How can a nanobody grip a surface where oily and charged side chains lie side by side? The target, an SNase-like nuclease from Fulvivirga (possibly one domain of the protein), presents tryptophans, prolines and valines among arginines and acidic residues. A binder has to cover the nonpolar groups without burying charges that lack a partner.

Target sequence: MFSLLFTILLLFGDGSTSGTFSAKVIKVVDGNTIEVHNSDKEVVLLLLNGVDCPEPGQPAADHAKAFTEKMVLKKKVTIVLHGKDRWGNKLATVLLNGGTNLNHELVKSGLAWAHPSADKTVVSFQEEAKANKLGLWQTEDPTPPWVYKRQQTMMAPKGR

Starting nanobody: QVQLVESGGGSVQPGGSLRLSCVVSGYSLSDYFNGWFRQVPGKGLEWVSGIIVSTGITYYADSVKGRFTISQDNAKNTVYLQMNSLKPEDTAMYYCAALDYDRSGSPDDDYWGKGTQVTVSS

Structure prediction before any mutation:
């Protein structure tokens, strides 16, 4: 077993969109979206990198949110930034004391899908959660959140 | 310019098979969730199937699982939907789609084909 957590660099002060820093989680918006206070006490919105929880109104959405709240709300965590998505949202890995990875625990517990861009490690966690019928996987082939989102808006096809 | 062009629709008896093709251009298959939706006149869109090209992970709606198979050929920029054991309930206009799958993505960033008709009747 190889642990990459031994070399986490703690950065004090952050105006950066990259790097590693300590922060306090002040709000859980949904299972994979949190707000933190950085060292300058600015509110920073973070999306969890590589994972996607159910959309609001989707089955298990409240369960995924509650899971994230239990794990991190009002706690100091280590944030590892992965840059931004195409809409400018900061993507992060959230590490608890002792190195527990929130992003991975959501998938292992069957409370998030591996995001389409996820690496093979996260995909393997999803496959294990499926095999054990955890959370979402109590239903065969639950609708992915990016599909659910489109179904809720009743999108009509438009030509381009 | 992005284009998605469906083909392979037609009429078939119940229990028959069809293979839909979606030829794409103007984007990389790996940048989107590629898949199929269908629409019966007077009803909303129903998701059918999708594939994540980079991982090969496939997804199916419950109503088609075990009967339909999605696949890809990156060399031809093509996504396929093999439809077996077709039922009258599968009658619909079938649309190929490329969905932006980022959590903050807007449906306005999705791409859609014009559709191909599938009709299953005895």
């Amino acid at each position: 077993m190889f642990s990459l957590l031994f070399t986490i660099l703690l950065l004090f002060g952050d105006g950066s969109t990259s790097g590693t820093f300590s922060a306090k989680v002040i709000k859980v918006v949904d299972g994979n979206t949190i707000e933190v206070h950085n060292s300058d006490k600015e509110v920073v919105l973070l999306l969890l990198n590589g994972v996607d929880c159910p959309e609001p109104g989707q089955p298990a959405a409240d369960h995924a949110k509650a899971f994230t709240e239990k794990m991190v709300l009002k706690k100091k965590v280590t944030i590892v930034l992965h840059g931004k998505d195409r809409w400018g949202n900061k993507l992060a890995t959230v590490l608890l004391n002792g190195g527990t990875n929130l992003n991975h625990e959501l998938v292992k517990s069957g409370l998030a899908w591996a995001h389409p861009s996820a690496d093979k490690t996260v995909v393997s966690f999803q496959e294990e959660a499926k095999a054990n019928k955890l959370g979402l996987w109590q239903t065969e082939d639950p609708t992915p959140p990016w599909v659910y989102k489109r179904q809720q808006t009743m999108m009509a096809p438009k030509g381009r | 310019q992005v284009q998605l062009v469906e083909s392979g629709g037609g009429s078939v008896q119940p229990g028959g098979s069809l293979r839909l093709s979606c030829v794409v251009s103007g984007y990389s298959l790996s940048d989107y969730f590629n898949g199929w939706f269908r629409q019966v006149p007077g009803k909303g869109l129903e998701w059918v199937s999708g594939i994540i090209v980079s991982t090969g992970i496939t997804y199916y709606a419950d109503s088609v699982k075990g009967r339909f198979t999605i696949s890809q050929d990156n060399a031809k920029n093509t996504v396929y939907l093999q439809m077996n054991s077709l039922k009258p309930e599968d009658t619909a206009m079938y649309y190929c789609a490329a969905l932006d799958y980022d959590r903050s993505g807007s449906p306005d960033d999705d791409y859609w084909g014009k559709g191909t008709q599938v009709t299953v009747s005895s």

All structures here, and all verdicts on whether a change helps, harms or maintains binding, come from computation rather than measurement. Each step alters the parent sequence, meaning the best design so far. Changed residues belong to the nanobody, and the partners they touch belong to the target. Numbering runs sequentially along each chain and follows no antibody scheme.

## Step 1: Positions 59 and 111

Tyr59 in CDR2 rests on target Pro144, while Tyr111 in CDR3 grazes Arg160. What happens with threonine in place of Tyr59 and arginine in place of Tyr111?

Prediction: The pair is predicted to be strongly deleterious and is dropped. No reliable bound structure emerges. Losing a ring against proline may matter, as may bringing two arginines together.

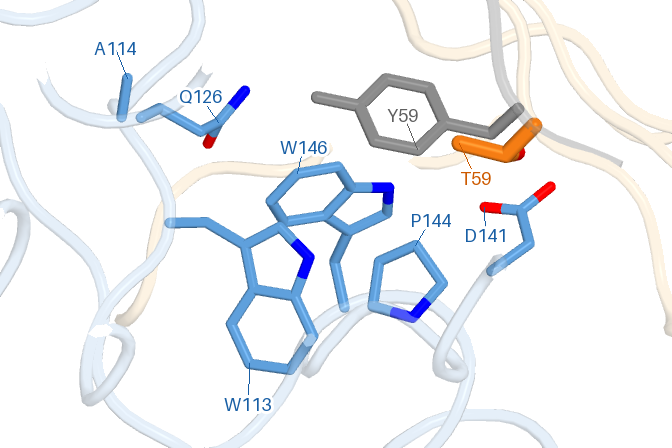
Threonine in place of Tyr59 near target Pro144 and Trp146, with the old side chain gray, the new one orange and target residues blue. Here and below, any dashes link polar atoms that lie close in one sampled model; only those that persist from model to model count as bonds in the text.

## Step 2: Positions 57, 103 and 109

Ile57 touches target Val123, Asp109 touches Trp87, and Arg103 forms salt bridges with Asp30, Asp52 and Glu55. What follows from threonine in place of Ile57, glutamate in place of Arg103 and glycine in place of Asp109?

Prediction: The set is predicted to be neutral, so the parent sequence stays. Thr57 and Gly109 make only glancing contact. Glu103 loses the bridges but meets target Leu47 and keeps hydrogen bonds to Asn32 and Lys149, suggesting that positive charge is dispensable here.

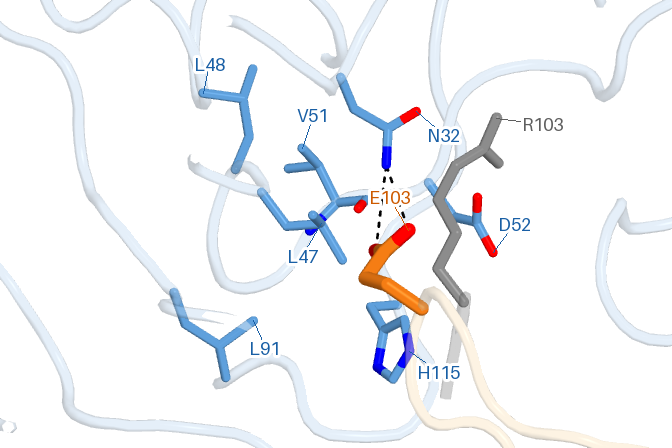
Glutamate in place of Arg103, near target Asn32, Leu47 and Asp52.

## Step 3: Three aromatic rings

Phe33 lies against target Trp146 and Val147, Tyr59 against Pro144, and Tyr101 against His115, Pro116 and Trp146. How does the design fare with leucine in place of Phe33, arginine in place of Tyr59 and threonine in place of Tyr101?

Prediction: These changes are predicted to be deleterious and are set aside. Leu33 keeps only Trp146, Thr101 keeps only Pro116, and Arg59 finds no lasting partner. Poorer coverage of nonpolar surface is the likely cause.

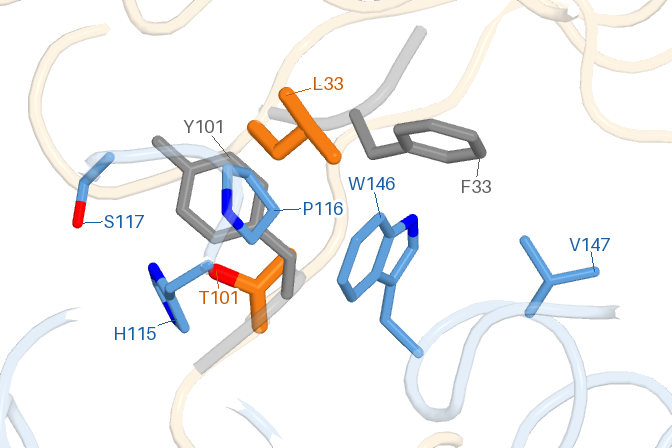
Threonine in place of Tyr101 and leucine in place of Phe33, near target Pro116 and Trp146.

## Step 4: Positions 57 and 106

Ile57 sits on target Val123, and Ser106 brushes Trp87 and Arg150. What about valine in place of Ile57 and threonine in place of Ser106?

Prediction: Together they are predicted to be beneficial, and both enter the parent sequence. Each new residue touches the target only lightly, but binder Tyr59 gains contact with Trp113, so the benefit may be indirect.

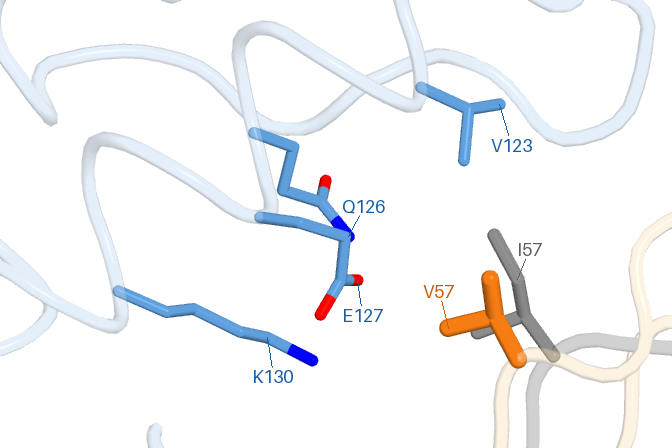
Valine in place of Ile57, near target Val123 and Gln126.

## Step 5: Positions 52 and 57

In CDR2, Ile52 contacts target Pro116, and Val57 skims Val123 and Gln126. What comes of threonine in place of Ile52 and arginine in place of Val57?

Prediction: This pair is predicted to be deleterious and is not kept. Thr52 still meets Pro116, and Arg57 pairs with Glu127 but approaches the positive Lys130. Binder Tyr59 loses Trp113 and Pro144, which may outweigh the new salt bridge.

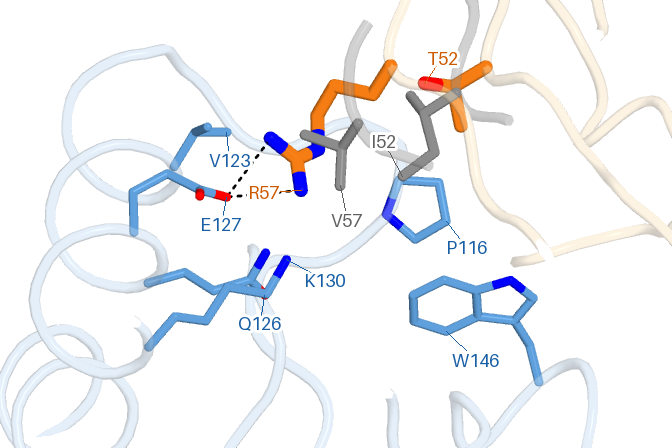
Arginine in place of Val57 and threonine in place of Ile52, near target Pro116, Glu127 and Lys130.

## Step 6: Positions 57 and 104

Val57 lightly touches target Val123, while Ser104 hydrogen-bonds to Trp87 and Asn89. What is the effect of proline in place of Val57 and tyrosine in place of Ser104?

Prediction: The effect is predicted to be neutral, leaving the parent sequence unchanged. Pro57 settles on Val123, and Tyr104 on Leu47 and Asn89. These contacts perhaps offset the lost hydrogen bonds and binder Tyr59's separation from Trp113.

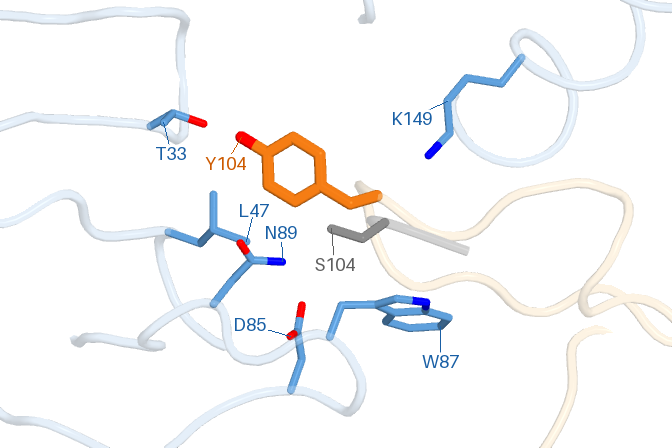
Tyrosine in place of Ser104, near target Leu47, Trp87 and Asn89.

## Step 7: Positions 33 and 102

Phe33 covers target Trp146 and Val147, and Asp102 forms a salt bridge with Arg86. What happens with leucine in place of Phe33 and histidine in place of Asp102?

Prediction: Predicted to be strongly deleterious, the pair is discarded. Leu33 lets go of Val147, His102 lies on Trp87 without the bridge, and binder Trp47 loses Pro144. Either the missing ring or the missing charge could be responsible.

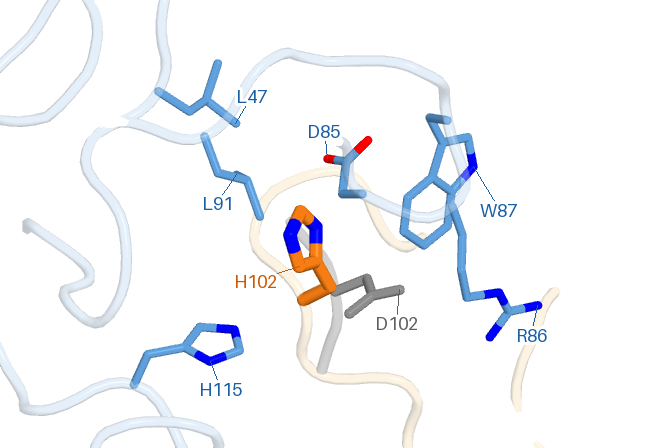
Histidine in place of Asp102, near target Asp85, Arg86 and Trp87.

## Step 8: Three small residues

Thr55 touches target Val123, Ser104 bonds to Trp87 and Asn89, and Gly105 grazes Trp87, Lys149 and Arg150. What about serine in place of Thr55, glycine in place of Ser104 and serine in place of Gly105?

Prediction: The trio is predicted to be beneficial and is carried forward. Ser55 retains Val123, Gly104 largely withdraws, and Ser105 rests on Trp87 and hydrogen-bonds to Arg150. Glycine's flexibility may help seat the neighboring serine, although no change is tested alone.

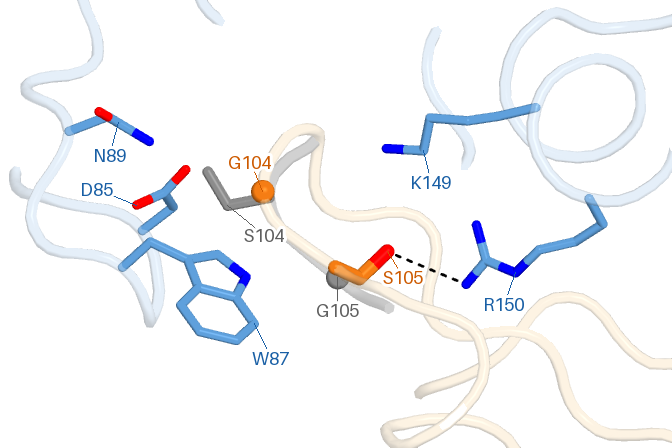
Glycine in place of Ser104 and serine in place of Gly105, near target Trp87 and Arg150.

## Step 9: Positions 55, 102 and 108

Ser55 meets target Val123, Asp102 lies on Trp87 near the like-charged Asp85, and Asp108 has a backbone hydrogen bond with Lys158. What follows from aspartate in place of Ser55, threonine in place of Asp102 and tryptophan in place of Asp108?

Prediction: The combination is predicted to be strongly deleterious, and the parent sequence stands. Thr102 contacts Asp85 and Trp87, Asp55 loosens from Val123, and Trp108 has no stable partner. Any relief of repulsion seems outweighed, perhaps by lost contacts or less negative charge near target Arg86.

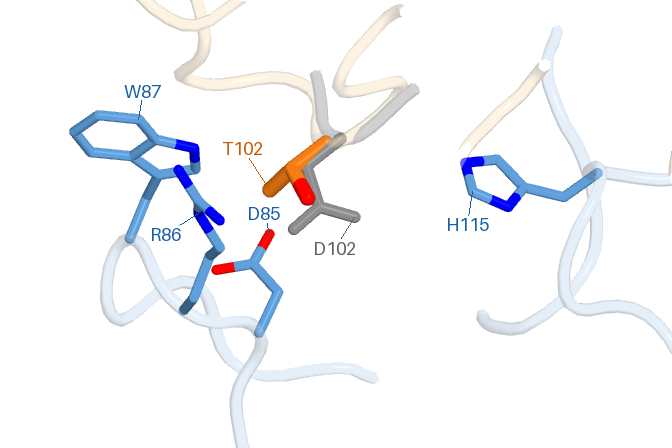
Threonine in place of Asp102, near target Asp85, Arg86 and Trp87.

## Step 10: Positions 104, 110 and 111

Gly104 brushes target Trp87, Asp110 forms a salt bridge with Arg150, and Tyr111 has no persistent contact. What results from lysine in place of Gly104, threonine in place of Asp110 and valine in place of Tyr111?

Prediction: These changes are predicted to be strongly deleterious, and none is kept. The complex is too uncertain for contacts to be read. Removing an acid and adding a base plausibly suits the region around target Lys149 and Arg150 poorly.

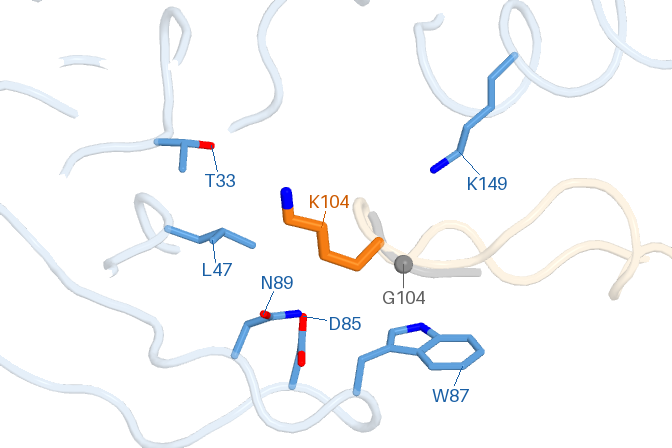
Lysine in place of Gly104, near target Trp87, Asn89 and Lys149.

## Step 11: Positions 57 and 110

Val57 skims the target helix bearing Val123, while Asp110 pairs with Arg150. How does the design fare with tyrosine in place of Val57 and glycine in place of Asp110?

Prediction: The pair is predicted to be strongly deleterious and is dropped. Tyr57 lies against Val123, but Gly110 holds nothing. The lost salt bridge is a likely cause, though added bulk at 57 or a looser backbone could contribute.

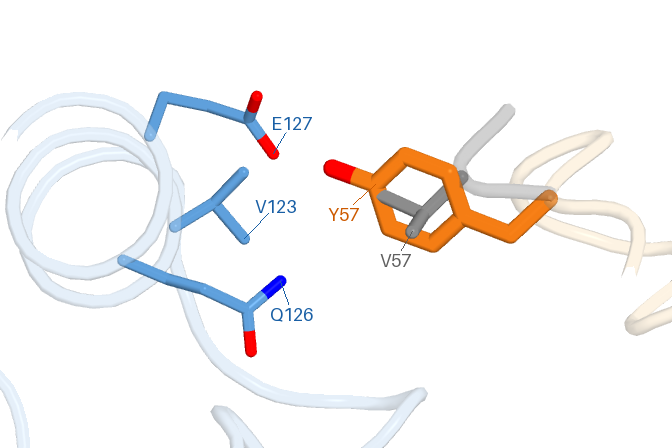
Tyrosine in place of Val57, near target Val123, Gln126 and Glu127.

## Step 12: Positions 99, 106 and 109

Leu99 contacts target Val147 and Arg150, Thr106 grazes Arg150, and Asp109 touches Trp87. What about isoleucine in place of Leu99, aspartate in place of Thr106 and glutamate in place of Asp109?

Prediction: Overall this is predicted to be neutral, and it is not adopted. Ile99 keeps only Arg150, Asp106 stays peripheral, and Glu109 leaves Trp87. Gains elsewhere, including a hydrogen bond from binder Asp102 to His115, may compensate.

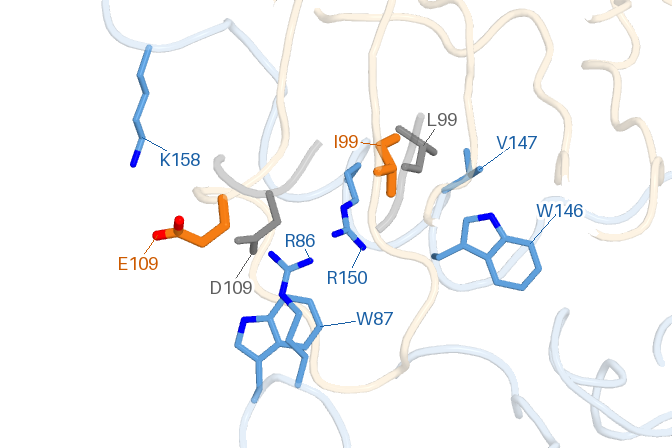
Isoleucine in place of Leu99 and glutamate in place of Asp109, near target Trp87, Val147 and Arg150.

## Step 13: Positions 59, 101 and 108

Tyr59 touches target Gln126, Pro144 and Trp146, Tyr101 covers His115, Pro116 and Trp146, and Asp108 bonds to Lys158. What happens with histidine in place of Tyr59, arginine in place of Tyr101 and lysine in place of Asp108?

Prediction: The set is predicted to be strongly deleterious and is discarded. His59 hydrogen-bonds to target Asp141 and Arg101 pairs with Asp52, but the hydrogen bonds to Gln126, His115 and Lys158 disappear, as does binder Lys65's bridge to Asp141. The new polar contacts apparently cannot repay those losses.

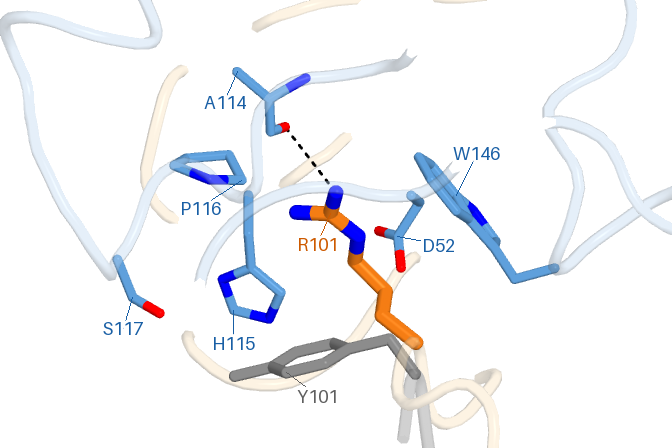
Arginine in place of Tyr101, near target Asp52, His115 and Trp146.

## Step 14: Positions 99 and 105

Leu99 rests on target Val147 and Arg150, while Ser105 touches Trp87 and hydrogen-bonds to Arg150. What comes of phenylalanine in place of Leu99 and proline in place of Ser105?

Prediction: Together they are predicted to be strongly deleterious, so neither stays. The nanobody shifts on the target, with Phe99 keeping only Arg150 and Pro105 only Trp87. Proline lacks serine's hydroxyl and may distort the loop, while phenylalanine may be too large.

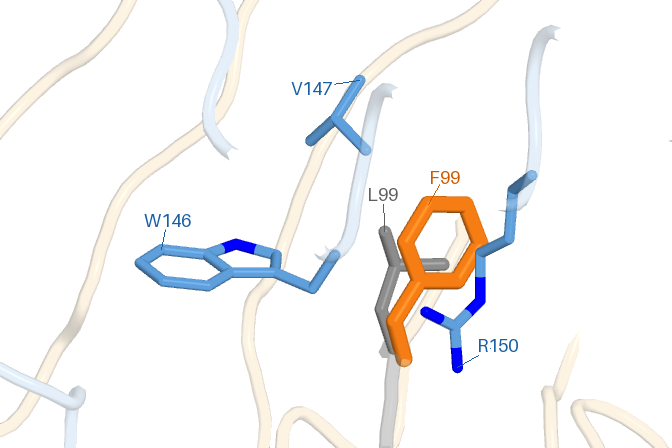
Phenylalanine in place of Leu99, near target Trp146, Val147 and Arg150.

## Step 15: Positions 99, 102 and 109

Leu99 meets target Val147 and Arg150, and both Asp102 and Asp109 touch Trp87. What follows from glutamine in place of Leu99, histidine in place of Asp102 and alanine in place of Asp109?

Prediction: This trio is predicted to be strongly deleterious and is set aside. Gln99 hydrogen-bonds to Arg150, His102 bonds to Asp85, Asn89 and Lys149, and Ala109 retains Trp87. However, the nanobody moves, separating its Trp47 from Pro144. That displacement and the lost negative charge may cost more than the new bonds return.

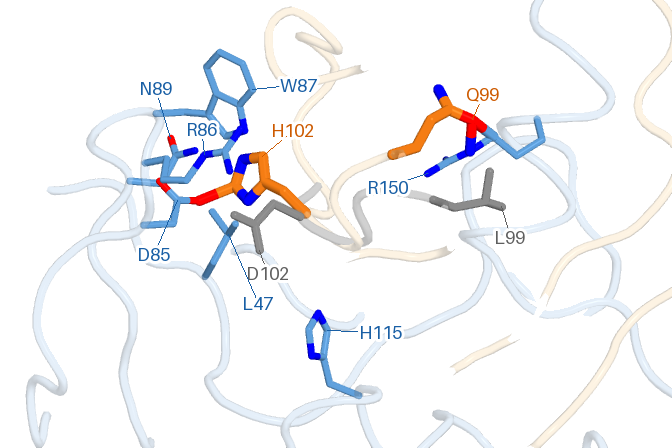
Histidine in place of Asp102 and glutamine in place of Leu99, near target Asp85, Asn89 and Arg150.

## Step 16: Positions 52 and 103

Ile52 contacts target Pro116, while Arg103 now pairs with Asp30, touches Leu47 and hydrogen-bonds to Asn32 and Lys149. What about valine in place of Ile52 and histidine in place of Arg103?

Prediction: The pair is predicted to be beneficial and joins the parent sequence. Val52 keeps Pro116, His103 keeps Leu47 and the backbone bond with Lys149, and binder Trp47 gains Gln151. The contacts do not clearly explain the improvement, but the arginine again appears dispensable.

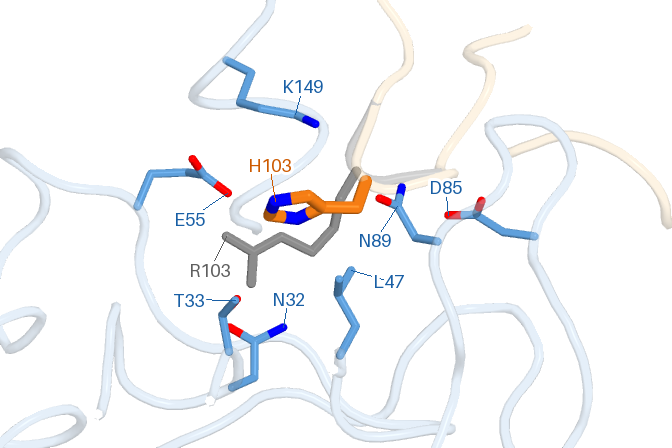
Histidine in place of Arg103, near target Asn32, Leu47 and Lys149.

## Step 17: Positions 101 and 110

Tyr101 lies across target His115, Pro116 and Trp146, and Asp110 pairs with Arg150. What results from alanine in place of Tyr101 and threonine in place of Asp110?

Prediction: The changes are predicted to be deleterious and are not kept. Ala101 retains Pro116, Trp146 and a backbone bond with His115, while Thr110 hydrogen-bonds to Arg150. A methyl group and an uncharged hydroxyl probably replace the ring and salt bridge only in part.

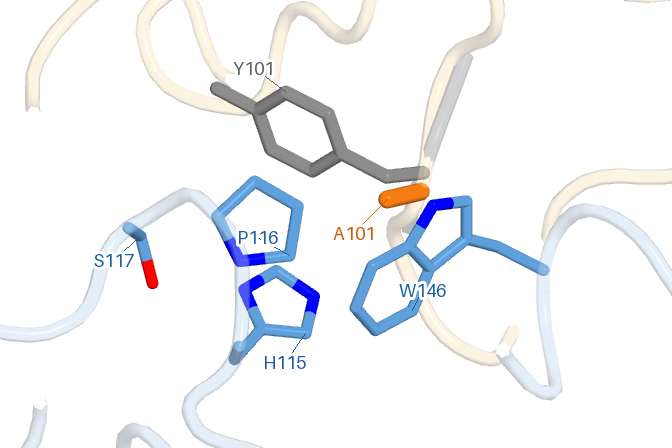
Alanine in place of Tyr101, near target His115, Pro116 and Trp146.

## What does this target want from a binder?

The best design comes from step 16 and is predicted to be far better than the starting nanobody. It carries Val52, Ser55, Val57, His103, Gly104, Ser105 and Thr106.

Final sequence: QVQLVESGGGSVQPGGSLRLSCVVSGYSLSDYFNGWFRQVPGKGLEWVSGIVVSSGVTYYADSVKGRFTISQDNAKNTVYLQMNSLKPEDTAMYYCAALDYDHGSTPDDDYWGKGTQVTVSS

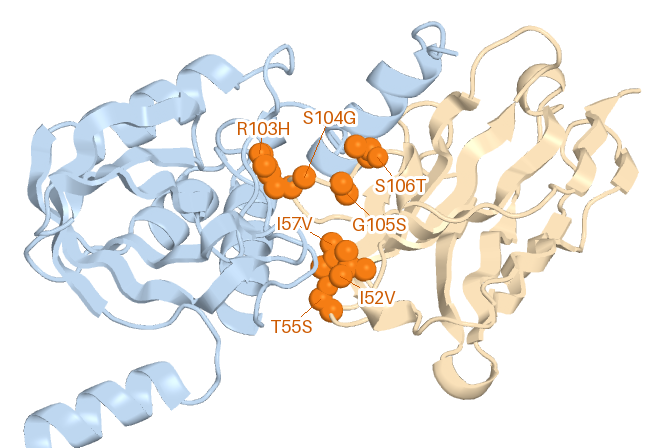
The final complex, with the target pale blue, the binder pale orange and side chains that differ from the start as orange spheres.

The predictions favor aromatic side chains at binder positions 33, 59 and 101, covering target Pro116, Pro144, Trp146 and Val147 alongside framework Trp47. They also favor an aliphatic residue at 99, aspartate at 110 facing target Arg150, and aspartate at 102 near Arg86 and Trp87. Compact residues suit 52, 55 and 57, and glycine followed by serine suits 104 and 105. Position 103 needs no positive charge, and 106 and 109 tolerate some variation.

Because the changes come in groups, each preference is an inference. Taken together, the predictions argue against removing the interface rings, giving up the acids at 102 and 110, crowding or stiffening CDR3 around target Arg150, and trading established nonpolar contacts for new polar ones.